# Editing a nanobody against a RelE/ParE family toxin

The target was a type II toxin-antitoxin system RelE/ParE family toxin from Bradyrhizobium.

Target sequence: MRPKLKSRRLGPNTACEYRYTLPALADLDSILTYISATSPQGAERVQRRIRDVIALLLVQPEIGLRTDDPDIRRLTTTPHPFLIFFEIGNQEIIIHAIRHGARDPGGMPCARDPV

Starting nanobody, numbered sequentially along the chain: QVQLVESGGGLVQPGGSLRLSCAASGSISSIEGIGWYRQAPGKQRELVAHITSGGRTDYADSVKGRFTISRDNAKNTVYLQMNSLKPEDTAVYYCNEAERVPTRRGYFYDPLGDSWGQGTQVTVSS

The two are predicted to dock like this:
Amino acid sequence: MRPKLKSRRLGPNTACEYRYTLPALADLDSILTYISATSPQGAERVQRRIRDVIALLLVQPEIGLRTDDPDIRRLTTTPHPFLIFFEIGNQEIIIHAIRHGARDPGGMPCARDPV
Amino acid sequence: QVQLVESGGGLVQPGGSLRLSCAASGSISSIEGIGWYRQAPGKQRELVAHITSGGRTDYADSVKGRFTISRDNAKNTVYLQMNSLKPEDTAVYYCNEAERVPTRRGYFYDPLGDSWGQGTQVTVSS
Repeated sequence: MRPKLKSRRLGPNTACEYRYTLPALADLDSILTYISATSPQGAERVQRRIRDVIALLLVQPEIGLRTDDPDIRRLTTTPHPFLIFFEIGNQEIIIHAIRHGARDPGGMPCARDPV
Repeated sequence: QVQLVESGGGLVQPGGSLRLSCAASGSISSIEGIGWYRQAPGKQRELVAHITSGGRTDYADSVKGRFTISRDNAKNTVYLQMNSLKPEDTAVYYCNEAERVPTRRGYFYDPLGDSWGQGTQVTVSS
């Protein structure tokens, strides 16, 4: 099954949607699995936060910073700093990667007391 | 935060070789990717080579077959071996953390943060 990198649209006036590429889904799964090993509740909060941030991108995609690739933007989430790499396509937002924003070897943001 | 320091640049004749070092203040095993970049006067900074923690490498087309990136985790150092140097390779060379991001067209390597070191000058002069 191909990742949905292109809109499966009904017509030229369809609402903006978002999609994960297969690598981005793998990133999300790895992040949530890691957090869930110590805090299942923390994993659920991170998943919800990432979904909420992507919903904001559907309304205001320009909040993402430009990268050296002209098609790719980067957004840092808060309070749990993840990097979301995305593309603004025709009628869709495409999520290409999700990475940690913090390099602290002591743990993920959700390994501590959440909000 | 791990700091990366460049060294090993110098003046060399065309066809010569240099080995650049990117020494880390801490363990590089926690860094997913490290890239070598270069910037010639009046030009944009460009990626030259990238290496992941797993050892996967990638190179700019202009240096393929001449440059080799490698890492030594025990010494917390990433190297750039530059052979068959050309005047066009003249630039300040920098190393930095770089995220490897899959895209529709392959991969791009996003430098994390705004912080660049002093770099190391490589001059290839006939």

Every structure and outcome here came from computational prediction, with nothing measured in a laboratory.

## 1. P102A+R104K

The variant P102A+R104K was predicted to bind far worse than the starting design. Both edits lay in CDR3, the binder's third antigen-binding loop, where P102 had rested against target P23 and R104 had formed a salt bridge with target E87. Afterwards the binder could not be placed reliably. Alanine lacks proline's backbone restraint, and lysine offers fewer hydrogen bonds than arginine, so either edit could have contributed.

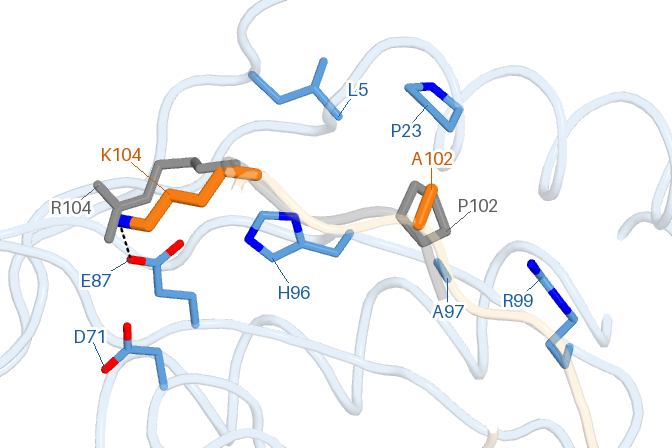
R104K and P102A near target E87 and P23, with old side chains in gray, new ones in orange and target residues in blue. The close-ups each come from a single predicted structure, whose polar contacts are dashed; the discussion ignores those that don't recur across predictions.

## 2. P102A+R104N+F108L

With P102A+R104N+F108L, predicted binding was again far worse than at the start, and the binder's position was uncertain. Besides losing the proline, CDR3 gave up the charge that paired with target E87 and the aromatic ring that lay against target T67 and D69. Sharing P102A with the previous variant made that edit a suspect without isolating it.

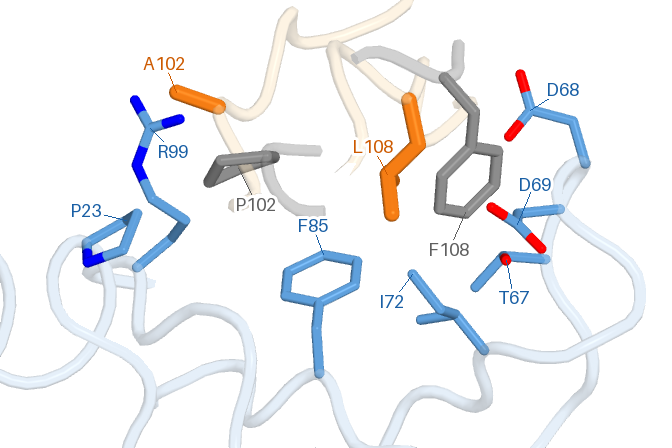
F108L and P102A with target T67, D69 and P23.

## 3. E97D+P102E+D110E

Combining E97D+P102E+D110E in CDR3 gave a design predicted to bind far worse than the start. Binder E97 had paired with target R103, while D110 had paired with target R74 and touched target F85. Both acids changed length, and a charge replaced the proline beside target P23. No dependable complex emerged to show which change mattered.

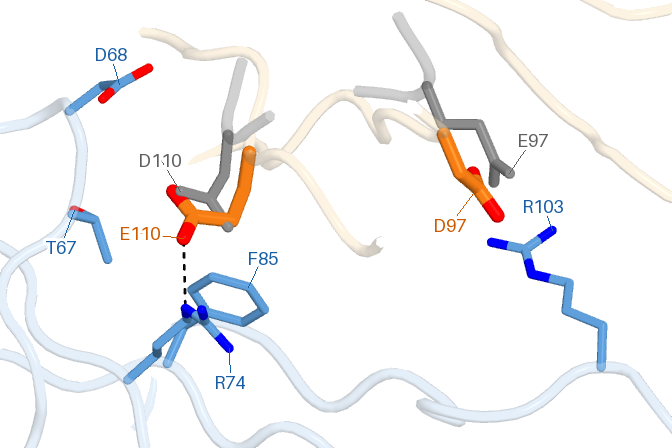
D110E and E97D beside target R74, F85 and R103.

## 4. E99R+P102G+R104K

E99R+P102G+R104K was also predicted to bind far worse, leaving the start as the best design so far. Binder E99, in CDR3, had formed salt bridges with target R99 and R103, so an arginine there may have been repelled. Glycine could have loosened the loop at target P23, and lysine could have altered the pairing with target E87. The new contacts were too uncertain to check these ideas.

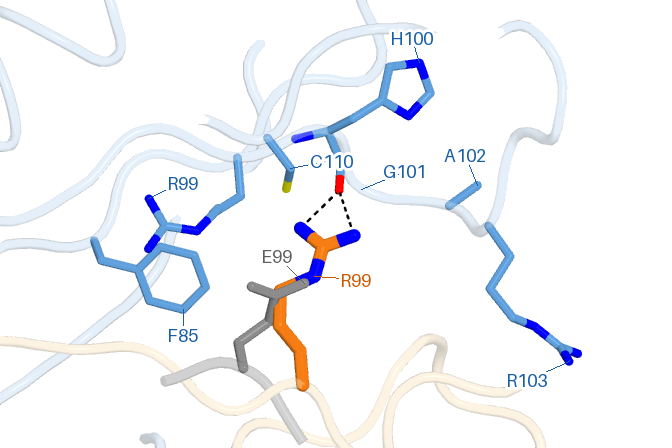
E99R near target R99 and R103.

## 5. T103N

The single CDR3 edit T103N was predicted to bind far better than the start and became the best design so far. Threonine had leaned on target I72; asparagine kept that contact and added a hydrogen bond to target D69. Its amide extends farther than threonine's hydroxyl, which plausibly brought a donor within reach of the acid.

The binder also shifted. Its R104 settled against target E87 and its D110 against target T67, although R104 came near the similarly charged target R19. The benefit may therefore have extended beyond the new bond.

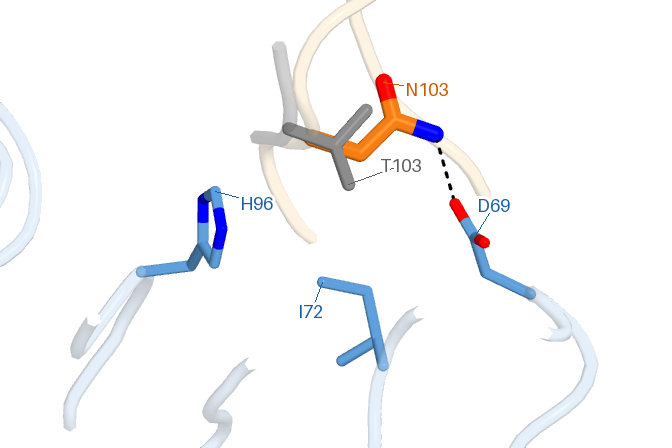
T103N with target D69, I72 and H96.

## 6. S27A+D110L+D114E

Adding S27A+D110L+D114E to the T103N design made predicted binding far worse. Neither binder S27 in CDR1 nor D114 in CDR3 had held a lasting target contact. D110, however, had touched target T67 and F85, hydrogen-bonded to the backbone of target D68 and paired with target R74. Leucine's side chain can make neither polar interaction, so D110L was the likeliest cause, though the variant yielded no trustworthy placement.

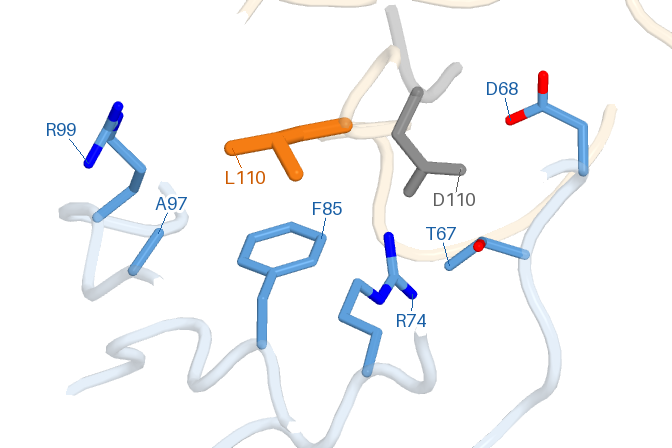
D110L among target T67, D68, R74 and F85.

## 7. P102I+Y109N

P102I+Y109N was predicted to bind far worse than the T103N design. In CDR3, P102 had sat against target P23, whereas Y109 had only grazed target D68. The edited binder had no well-defined position on the target. Isoleucine is nonpolar but cannot constrain the backbone as proline does, which may have mattered, as might the loss of tyrosine's bulk.

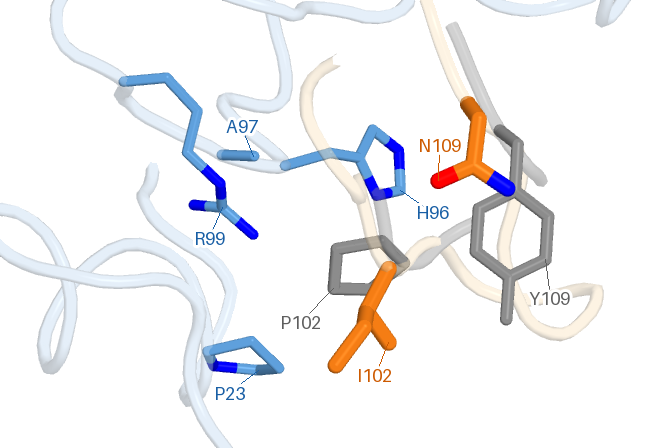
P102I and Y109N, shown with target P23, H96, A97 and R99.

## 8. V101I+D110E

The CDR3 pair V101I+D110E was predicted to bind better and joined T103N in the best design so far. Valine had contacted target F85, and the larger isoleucine also reached target R99. Glutamate preserved aspartate's interactions with the target: contact with T67 and F85, the backbone hydrogen bond to D68 and the salt bridge with R74. It also remained near the negative charge of D68. Each side chain gained a carbon, perhaps giving a closer fit, but the credit belonged to the pair.

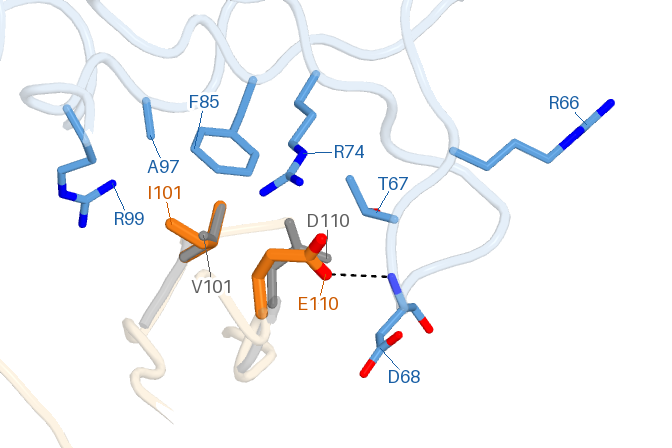
D110E and V101I with target D68, R74, F85 and R99.

## 9. N103Y

On its own, N103Y was predicted to bind far worse than the best design so far. It removed the asparagine that bonded to target D69 and touched target I72, and no credible binding arrangement remained. Tyrosine can donate a hydrogen bond too, but its large ring probably did not fit a space that had accepted threonine and asparagine.

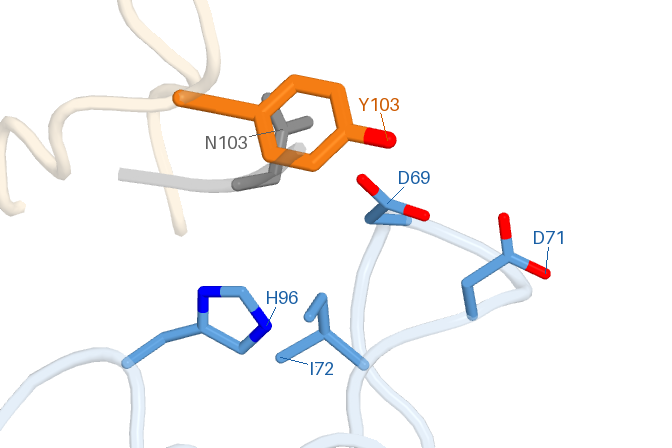
N103Y laid onto the earlier design's pose, near target D69 and I72.

## 10. N103H+E110K+L112F

Predicted binding became far worse with N103H+E110K+L112F, all in CDR3. The binder was modelled on a different surface: H103 met target L25, K110 paired with target D29, and F112 lay against target E44, Q47, R48 and R51. Previously, L112 had only skimmed target R74, L83 and F85. Placing a positive charge opposite target R74 may have disfavored the original site, and the new contacts evidently did not compensate.

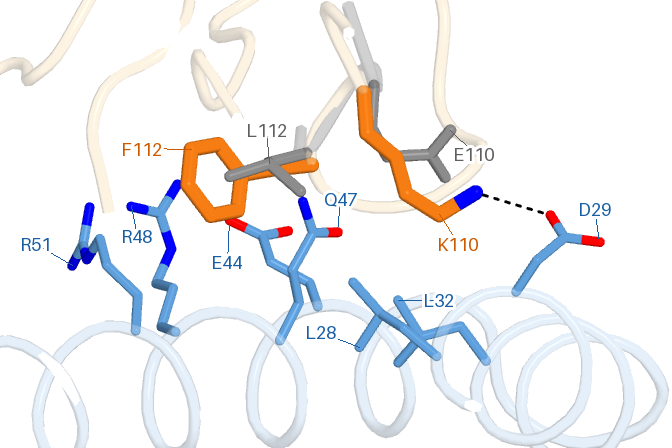
E110K and L112F near target D29, Q47 and R48, with the old binder laid onto the new pose.

## 11. I34V

I34V was predicted to bind about as well as the best design so far and was not carried forward. Neither side chain at this CDR1 position made a persistent target contact, which was consistent with a small trim having little effect.

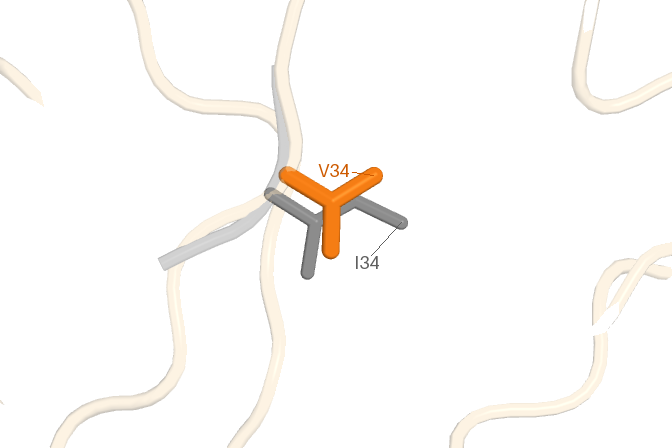
I34V, with no target residue close enough to be drawn.

## 12. Y109N+E110D+L112A

The variant Y109N+E110D+L112A was predicted to bind far worse than the best design so far. Binder N109 brushed target D68 as tyrosine had, while A112 lost leucine's light contacts. D110 kept the salt bridge with target R74 but lost target T67 and the backbone bond to target D68. Binder F108 and P111 also left D68, with F108 gaining target F85. Aspartate had made that backbone bond in the T103N design, so its shorter length was probably not the whole explanation.

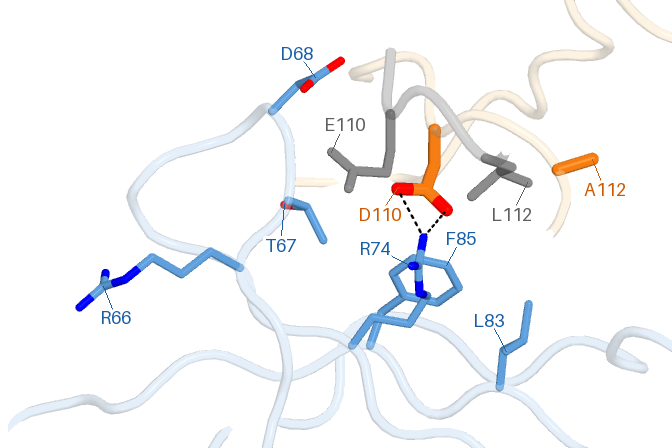
E110D and L112A with target D68, R74, L83 and F85.

## 13. E99D+F108L

E99D+F108L left the binder predicted to bind far worse. Binder D99 still touched target R99 but no longer formed a salt bridge, while L108 retained phenylalanine's target neighbors T67, D68, D69 and I72. As the binder shifted, I101 gained target A97, E110 lost its bond to the target D68 backbone, and P111 lost contact with D68. A poorer fit along that target loop may have contributed, with either edit responsible.

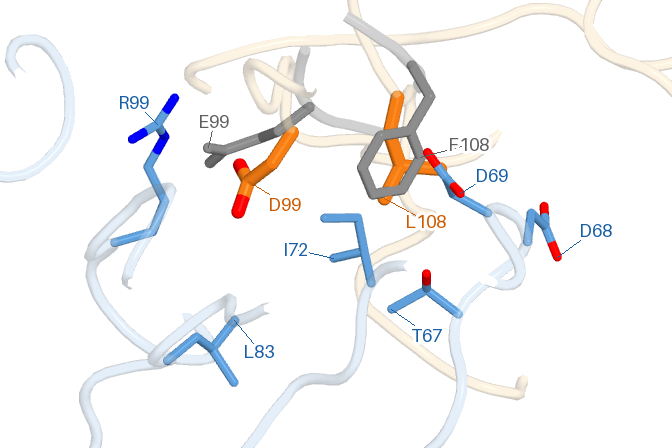
F108L and E99D with target T67, D68, D69, I72 and R99.

## 14. P102E

P102E alone was predicted to bind far worse than the best design so far. Glutamate still touched target P23, and binder I101 gained target A97, so the contacts did not explain the drop. One inference, consistent with the alanine, glycine and isoleucine variants, was that proline held CDR3 in a useful shape.

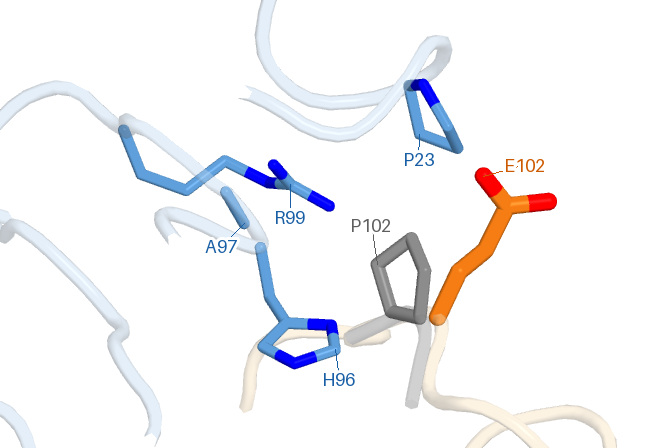
P102E beside target P23, H96 and A97.

## 15. I101L+E110D+P111R

With I101L+E110D+P111R, the nanobody was predicted to bind far worse. These CDR3 edits changed the branching against target F85 and R99, shortened the acid at target R74, and replaced the proline beside target D68 with a long, positive side chain. The resulting complex was too uncertain to separate their effects.

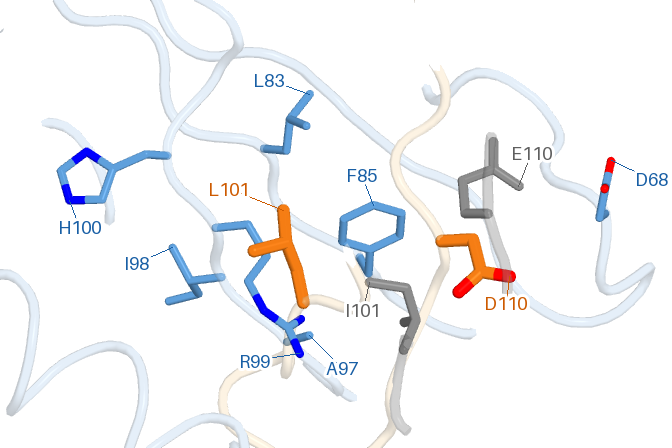
E110D and I101L laid onto the earlier design's pose, near target D68, F85 and R99.

## 16. R56S+E99A+Y109V

R56S+E99A+Y109V was predicted to bind better, and all three edits entered the best design so far. Binder position 56, in CDR2, had no stable target contact before or after, and V109 kept tyrosine's glancing contact with target D68. A99 gave up the salt bridge with target R99, but binder E32 in CDR1 now formed one instead. Binder P111 also exchanged its contact with target D68 for a backbone hydrogen bond to target R74. The small alanine may have made room for E32, a handover not seen with aspartate, though no edit was isolated.

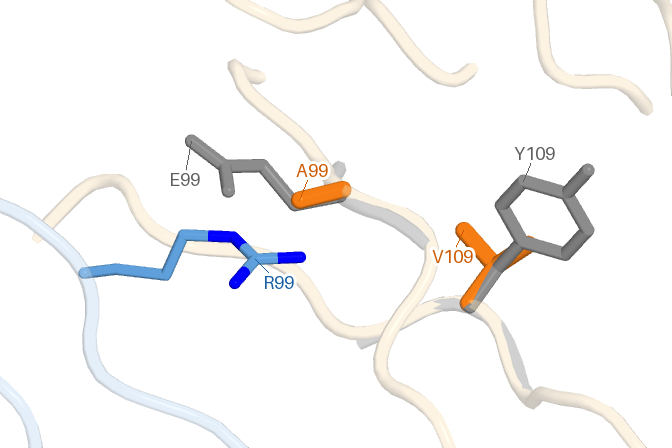
E99A and Y109V with target R99.

## 17. F108L+E110Q+L112R

Against the updated design, F108L+E110Q+L112R was predicted to bind far worse. Neutral Q110 kept the bond to the target D68 backbone but lost the salt bridge with target R74. The smaller L108 lost target T67 and D68, and R112 made only faint contacts, including with the positive target R74. Elsewhere, binder P102 left target P23, R104 lost its close packing with target E87, and P111 lost its bond to R74. Poorer charge matching and looser packing may both have contributed.

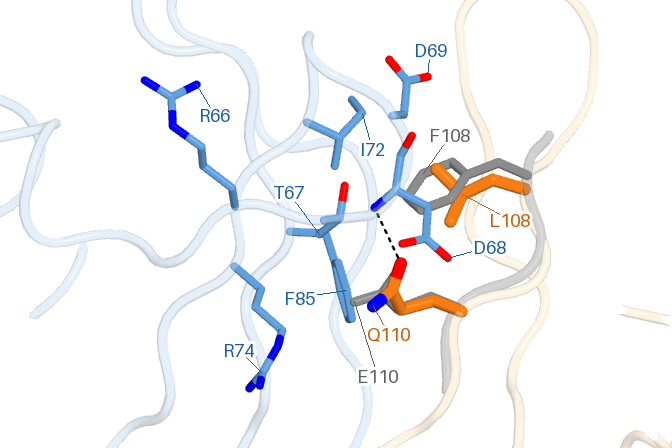
E110Q and F108L among target T67, D68, I72 and R74.

## The resulting design and what the target favored

The best design overall was variant 16, carrying R56S+E99A+V101I+T103N+Y109V+D110E. It was predicted to bind far better than the start, with a confidently modelled interface.

Final sequence: QVQLVESGGGLVQPGGSLRLSCAASGSISSIEGIGWYRQAPGKQRELVAHITSGGSTDYADSVKGRFTISRDNAKNTVYLQMNSLKPEDTAVYYCNEAARIPNRRGYFVEPLGDSWGQGTQVTVSS

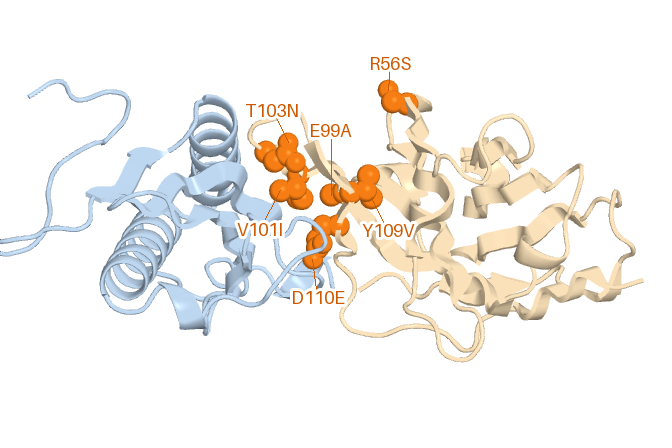
The whole final complex, with the target in pale blue, the binder in pale orange and side chains that differ from the start as orange spheres.

The predictions favored an interface carried mainly by CDR3. Single edits gave the clearest support to proline at binder position 102, against target P23, and asparagine at 103, bonding to target D69 beside I72.

Combined edits and contacts suggested an acid at binder position 110, preferably glutamate alongside I101, to engage target R74 and the D68 backbone. They also pointed to isoleucine at 101 against target F85 and R99, arginine at 104 opposite target E87, and phenylalanine at 108 across the target's T67–I72 loop. Binder E32 supplied an acid for target R99, the binder's P111 backbone bonded to target R74, and framework Q1 touched target A102 and R103.

The predictions argued against replacing binder P102 or putting a bulky ring at 103. Less directly, they disfavored removing or reversing the charge at 110, shrinking F108 to leucine, and placing positive side chains beside the target's arginines.